Nanobody edits against a bacteriocin immunity protein

The target is a bacteriocin immunity protein from Candidatus Roizmanbacteria, or possibly one domain of it.

Target sequence: MSYLNNSKLIVGNVAMDLQRAASELYTNNDKLALVFLNHATKAINRSTDKELLKIYKKNIVKNLSYSNNEERIKISDKINTLSNILLTGLI

Starting nanobody, numbered sequentially along the chain: QVQLQESGGGLVQAGGSLRLSCTASGRTSSIIIMGWFRQAPGKDREFVAAIEWEDGSSDNAGSVKGRFTISRDNAKNTVYLQMNSLKPEDTAVYYCAAYAYGPYNPFGISTYWGQGTQVTVSS

The two are predicted to dock like this:
């Protein structure tokens, strides 16, 4: 049985993509992190939920540019925070 | 469950080329991304390349950019890694990876690994 309806399934998938992107960035797999980020953004752009799209576009990191490990970890944390916000909305 | 079978590894002289293949079977409709990792003796497994299954968008690790190309054939459930201008530093076991949504989202992305194929680049 599906645990979530179709619209919640899209948000759940996006949240999982973001969580994985954050994890990969945290461990220096920047290119793989970018693959998951791009996958998430494509999926959310197919959503008809305008408020969700607005929250996502406002909060999603624009690129993975950083000059040191501290900045990298902060970017990873921002991505994971957005994932957590989306997952909180599914309950 | 997804099963992955790699092939195409072997011994090659520096400057040579190899093409690796990885065929997925089982619950392949849930796959969203496939990729390649490698592990040299005494080192951690490292990312090489990945491709989005639906549209073929791809990215490579910086160390292989311009030399390695990932591609896919959706009809055959297969990804390829074309490795050109091989160097001794590319010697490693190469692992295929598949990333799939689980049957109960949001319970995460499952990662499936092949058993690996050896690539040895002699000088």
């Amino acid at each position: 049985m599906s645990y979530l309806n179709n619209s919640k399934l899209i948000v759940g998938n996006v949240a999982m993509d973001l969580q994985r992107a954050a994890s990969e960035l945290y461990t220096n797999n920047d290119k793989l992190a970018l693959v998951f980020l791009n996958h998430a953004t494509k999926a959310i752009n197919r959503s008809t939920d305008k408020e969700l799209l607005k929250i996502y576009k406002k909060n999603i990191v624009k690129n993975l540019s950083y000059s040191n490990n501290e900045e990298r970890i902060k970017i990873s944390d921002k991505i994971n925070t957005l994932s957590n916000i989306l997952l909180t909305g599914l309950i | 469950q997804v099963q992955l079978q790699e092939s195409g590894g072997g011994l090659v002289q520096a400057g040579g080329s190899l093409r690796l293949s990885c065929t997925a079977s089982g619950r392949t409709s849930s796959i969203i991304i496939m990729g390649w990792f490698r592990q040299a003796p005494g080192k951690d497994r490292e990312f090489v390349a990945a491709i989005e299954w639906e549209d073929g968008s791809s990215d490579n690790a910086g160390s292989v950019k311009g030399r390695f190309t990932i591609s896919r054939d959706n009809a055959k459930n297969t990804v390829y890694l074309q490795m050109n201008s091989l160097k001794p530093e590319d010697t490693a076991v190469y692992y295929c990876a598949a990333y799939a949504y689980g049957p109960y989202n949001p319970f995460g992305i499952s990662t499936y690994w092949g058993q690996g194929t050896q690539v040895t680049v002699s000088s």

All structures and outcomes here are predicted by computation, and none has been checked by experiment.

Trial 1. The starting design, the first baseline, receives I32→V/P106→F/T111→W. In CDR1, I32 rests against target H39; in CDR3, P106 has no lasting contact and T111 hydrogen-bonds to target R20. The combination is predicted to be very harmful and is dropped. No reliable binding arrangement emerges, and the three effects cannot be separated.

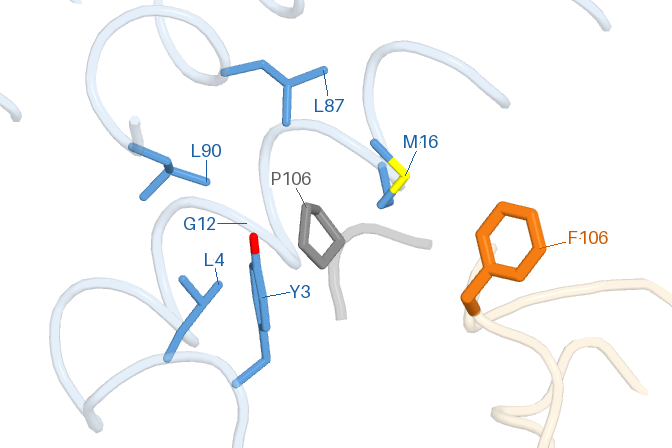
P106→F overlaid on the baseline pose near target L4, G12, M16 and L90, with the old side chain gray, the new one orange and target residues blue. In every panel, a dashed line is a polar contact in that particular model; the discussion ignores those that don't recur across predictions.

Trial 2. I33→T/P106→T/T111→W alters a CDR1 isoleucine lying on target V35 and F36, along with the same two CDR3 positions. This set is predicted to be severely harmful. The nanobody's placement becomes uncertain. Threonine may suit the nonpolar patch poorly, though either accompanying edit could be responsible.

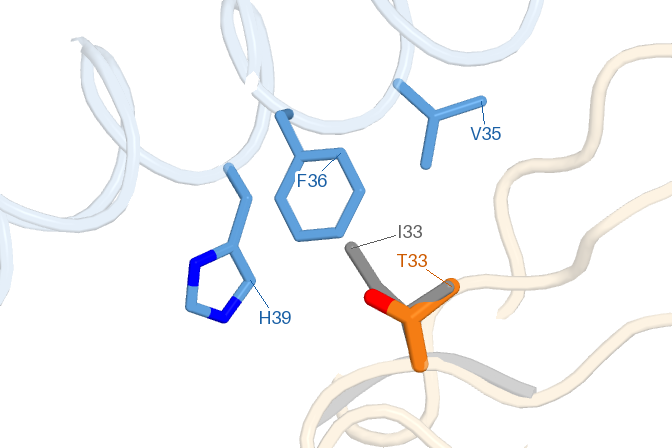
I33→T overlaid on the baseline pose beside target V35, F36 and H39.

Trial 3. I109→A shortens a CDR3 side chain that touches target M16, R20 and F36. The edit is predicted to be strongly harmful. With no dependable pose to inspect, the cause is unclear; it could involve the shape of the loop as much as the side chain's own contacts.

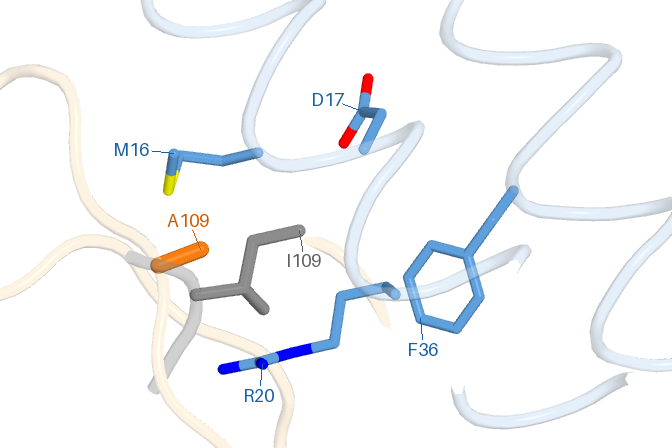
I109→A with target M16, D17, R20 and F36.

Trial 4. I32→D/E52→Y/Y99→V reaches all three loops. I32 and CDR2's E52 both lie against target H39, E52 forms a salt bridge with target K42, and CDR3's Y99 covers target R20 and F36. Together the edits are predicted to be very harmful. No convincing complex forms, plausibly because a charge pair and a broad aromatic surface disappear at once.

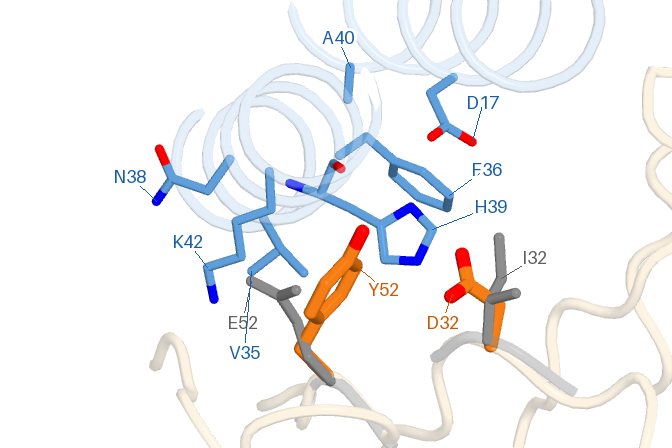
E52→Y and I32→D overlaid on the baseline pose near target H39 and K42.

Trial 5. G108→F adds a ring at a CDR3 position that only grazes target M16. It is predicted to be harmless but brings no gain, so the baseline stands. The phenylalanine likewise just brushes M16, while neighboring F107 gains contact with target G12. The added bulk apparently finds little to fill.

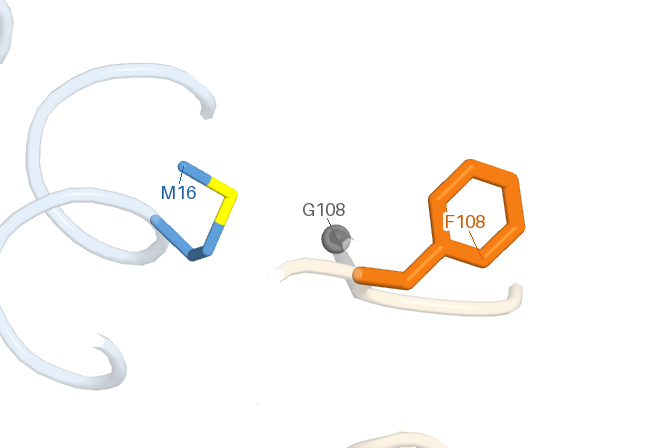
G108→F beside target M16.

Trial 6. I32→V, now alone, trims one carbon from the side chain resting on target H39. Small as it is, the edit is predicted to be highly harmful. The model no longer settles on a pose, suggesting that this position needs enough length to reach the histidine. This edit could by itself account for trial 1.

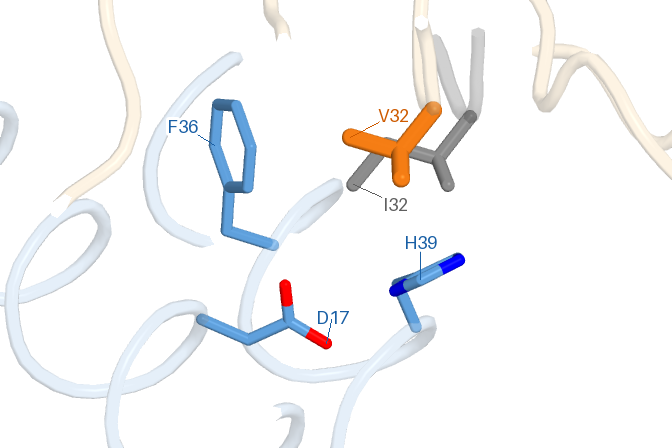
I32→V with target D17, F36 and H39.

Trial 7. Y99→H/Y101→R/N105→S changes three CDR3 residues. Y99 lies on target R20 and F36, Y101 meets target N13 and hydrogen-bonds to target D17, and N105 touches target G12. The trio is predicted to be very harmful, leaving no trustworthy pose. Arginine could in principle pair with D17, but any such benefit seems outweighed, perhaps by the loss of both tyrosine rings.

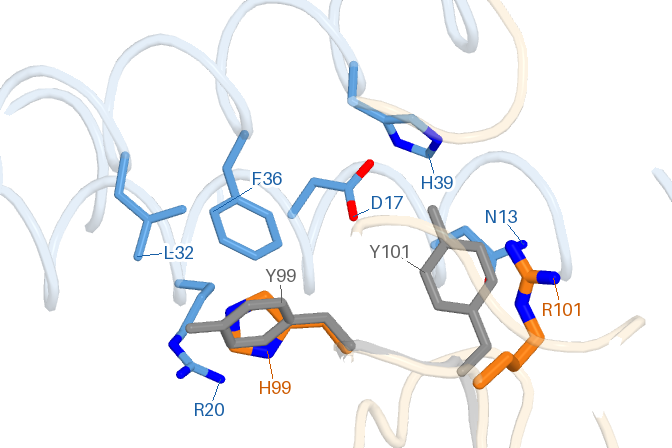
Y99→H and Y101→R overlaid on the baseline pose near target N13, D17, R20 and F36.

Trial 8. Y99→R replaces only the ring covering target R20 and F36. This too is predicted to be strongly harmful, and the complex is left ill-defined. A tyrosine can lie flat against both an arginine and a phenylalanine, whereas the replacement probably packs less well and brings positive charge close to R20.

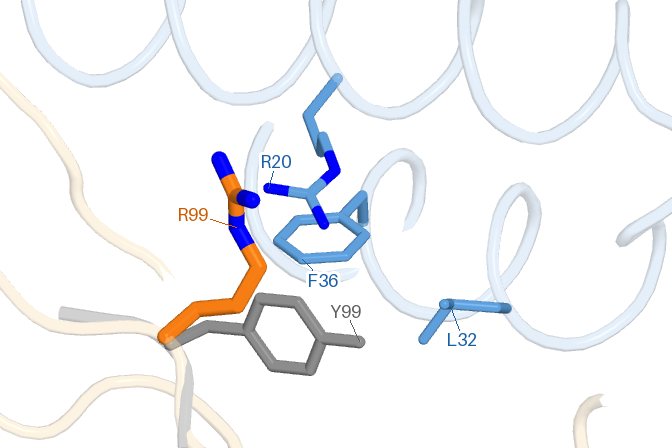
Y99→R overlaid on the baseline pose with target R20, L32 and F36.

Trial 9. I33→E puts an acid in place of the isoleucine on target V35 and F36. The edit is predicted to be severely harmful. No credible pose remains, likely because a carboxylate pressed against nonpolar side chains gives up water without finding a partner.

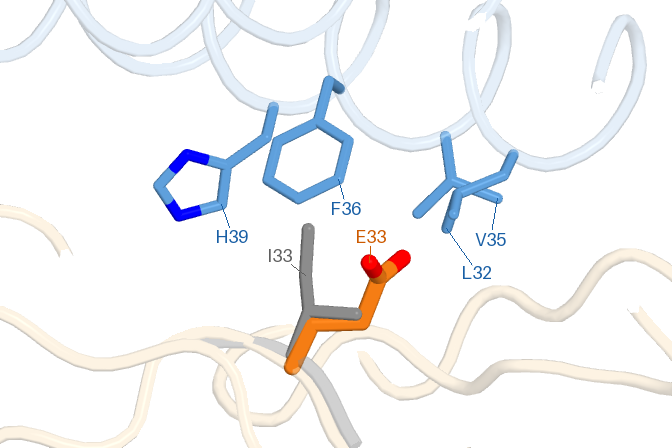
I33→E overlaid on the baseline pose with target L32, V35, F36 and H39.

Trial 10. T111→I removes the hydroxyl from the CDR3 residue that hydrogen-bonds to target R20. The edit is predicted to be helpful and enters the baseline. Isoleucine packs against R20 instead, while framework F37 loses contact with target L32. Arginine's long hydrocarbon stem may make it a reasonable partner for a nonpolar group.

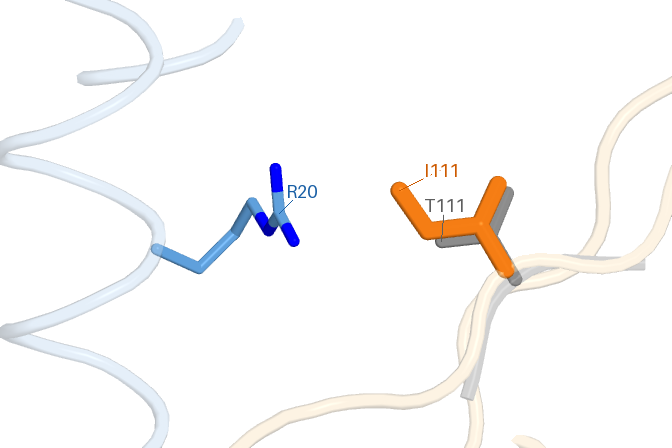
T111→I beside target R20.

Trial 11. I32→E/W53→L/I111→T changes the isoleucine on target H39, replaces a CDR2 tryptophan with no persistent contact, and undoes the previous edit beside target R20. The set is predicted to be helpful, and all three edits are carried forward. E32 both packs against H39 and hydrogen-bonds to it, L53 stays clear of the target, and T111 recovers its bond to R20. Binder F37, E52 and Y101 gain packing on target L32, K42 and H39, respectively, while I109 leaves R20. Glutamate may offer the reach that valine and aspartate lack, although no edit's share is isolated.

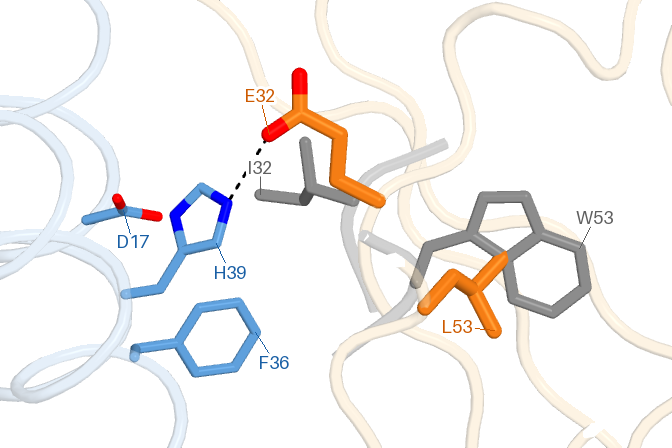
I32→E and W53→L, with target D17, F36 and H39.

Trial 12. I109→W enlarges the side chain now touching target M16 and F36. It is predicted to be very harmful. The pose becomes unreliable, perhaps because the large indole crowds the target or distorts CDR3.

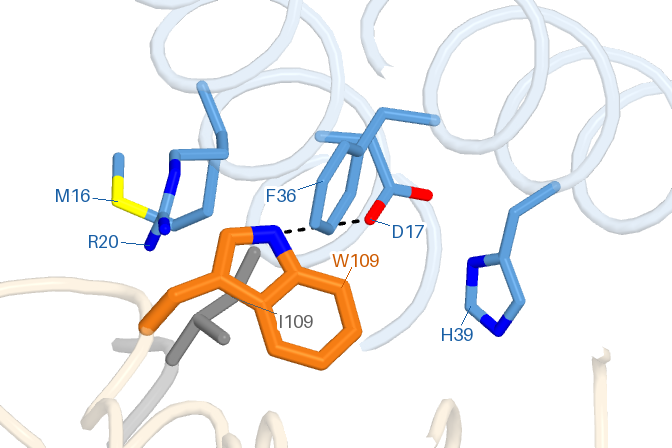
I109→W with target M16, R20, F36 and H39.

Trial 13. Y101→E/F107→Y/I109→L alters CDR3 at three points. Y101 contacts target N13, D17 and H39; F107 contacts target L4, G12 and L90; and I109 contacts target M16 and F36. The combination is predicted to be harmful, though less drastically than trial 12. E101 holds no lasting contact, and Y107 trades L4 for target L9. L109 and G108 make backbone hydrogen bonds to target R20 and N13, respectively. These apparently fail to compensate, and an acid near D17 is a plausible liability.

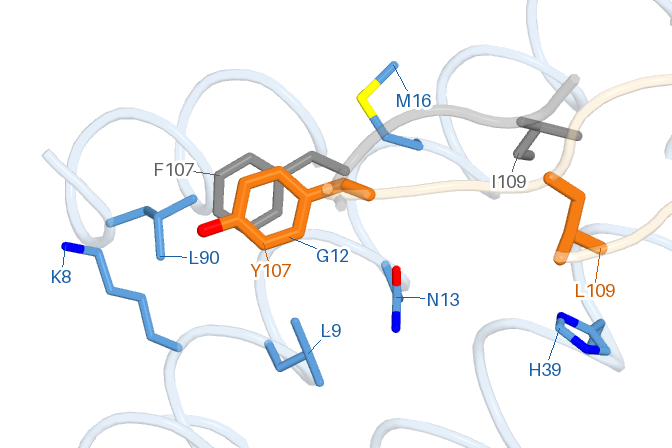
F107→Y and I109→L near target L9, G12, M16 and L90.

Trial 14. I33→A/Y101→E/F107→Y repeats two of those edits and shrinks the isoleucine now spanning target V35, F36 and H39. This version is predicted to be very harmful, with no well-defined complex. Lost CDR1 packing may deepen the damage, but position 109 also differs from trial 13.

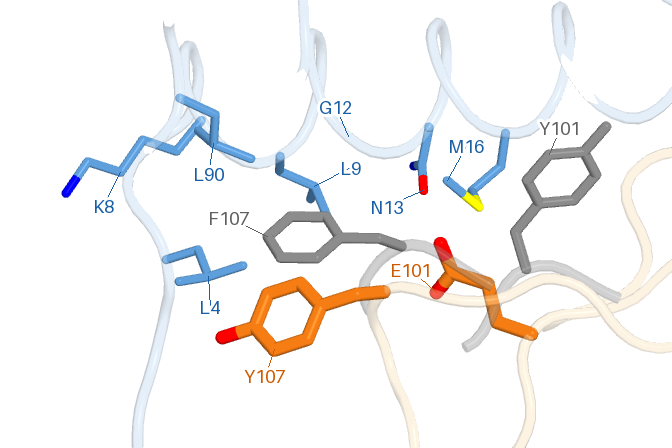
F107→Y and Y101→E overlaid on the baseline pose near target L9, G12, N13 and L90.

Trial 15. Y101→P removes the ring that touches target N13 and H39 and hydrogen-bonds to target D17. On its own, the edit is predicted to be strongly harmful. The binding mode is unresolved. Proline supplies neither tyrosine's reach nor its hydroxyl, and it may also bend the loop unfavorably.

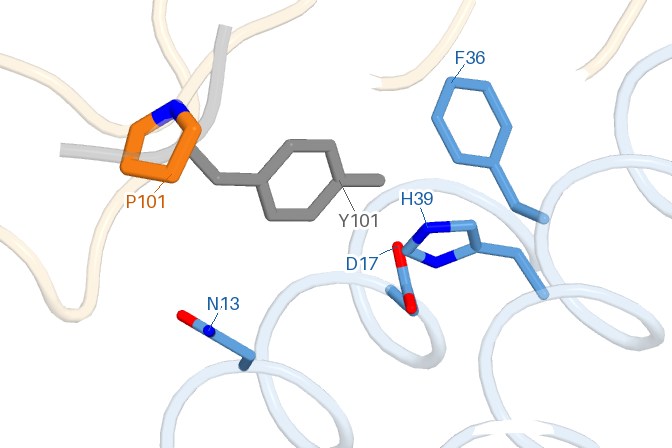
Y101→P overlaid on the baseline pose with target N13, D17, F36 and H39.

Trial 16. I109→P places proline at the position touching target M16 and F36. The edit is predicted to be helpful and joins the baseline. P109 has no sustained contact with the target, so its contacts do not explain the gain. Proline's restricted backbone may favor a useful CDR3 shape that alanine and tryptophan do not.

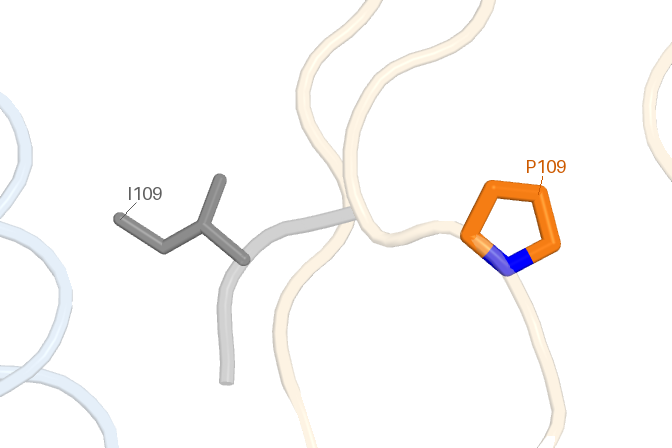
I109→P, with the earlier binder overlaid on the new pose.

Trial 17. S110→K lengthens a CDR3 residue whose backbone hydrogen-bonds to target R20. It is predicted to be harmless, leaving the design about level, and is not kept. Lysine preserves the bond and adds packing on target M16. A main-chain interaction probably depends little on which side chain is attached.

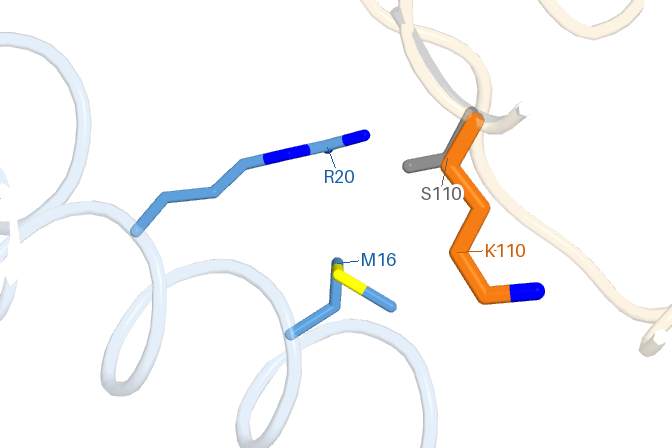
S110→K with target M16 and R20.

The best design comes from trial 16. It carries I32→E/W53→L/I109→P and is predicted to be a large improvement on the start, with a confidently modelled interface.

Final sequence: QVQLQESGGGLVQAGGSLRLSCTASGRTSSIEIMGWFRQAPGKDREFVAAIELEDGSSDNAGSVKGRFTISRDNAKNTVYLQMNSLKPEDTAVYYCAAYAYGPYNPFGPSTYWGQGTQVTVSS

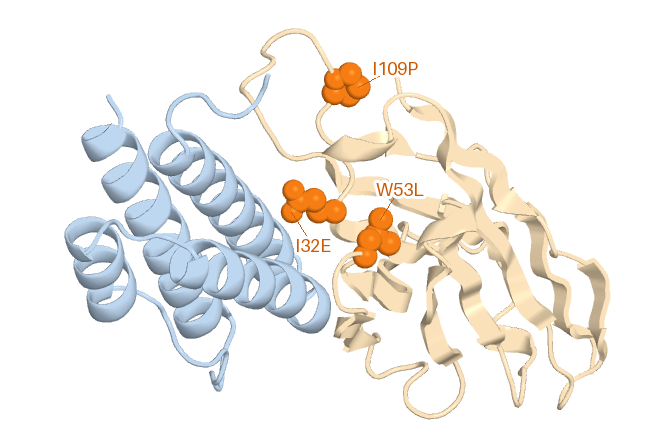
The final complex, with the target pale blue, the binder pale orange and side chains that differ from the start as orange spheres.

On this largely helical surface, the predictions favor a nonpolar center with polar partners around it. Binder I33 and Y99 cover target V35 and F36, while framework F37 and F47 lie against target L32. Binder position 32 appears to need enough length to meet target H39, with glutamate adding a hydrogen bond. Tyrosine is favored at binder position 101, where it packs on target N13, D17 and H39 and hydrogen-bonds to D17 and R20.

The modelled complex also pairs CDR2 acids with the target's basic residues: E52 and D55 with K42, and E54 with R46, although none is tested alone. CDR3 backbone groups bond to target R20 and N13, and proline is preferred at binder position 109, possibly for loop shape. The predictions argue against shortening binder residue 32, introducing charge at 33 or 99, giving up the tyrosine at 101, or placing alanine or tryptophan at 109. The larger side chains tried at 108 and 110 are tolerated but offer no predicted advantage.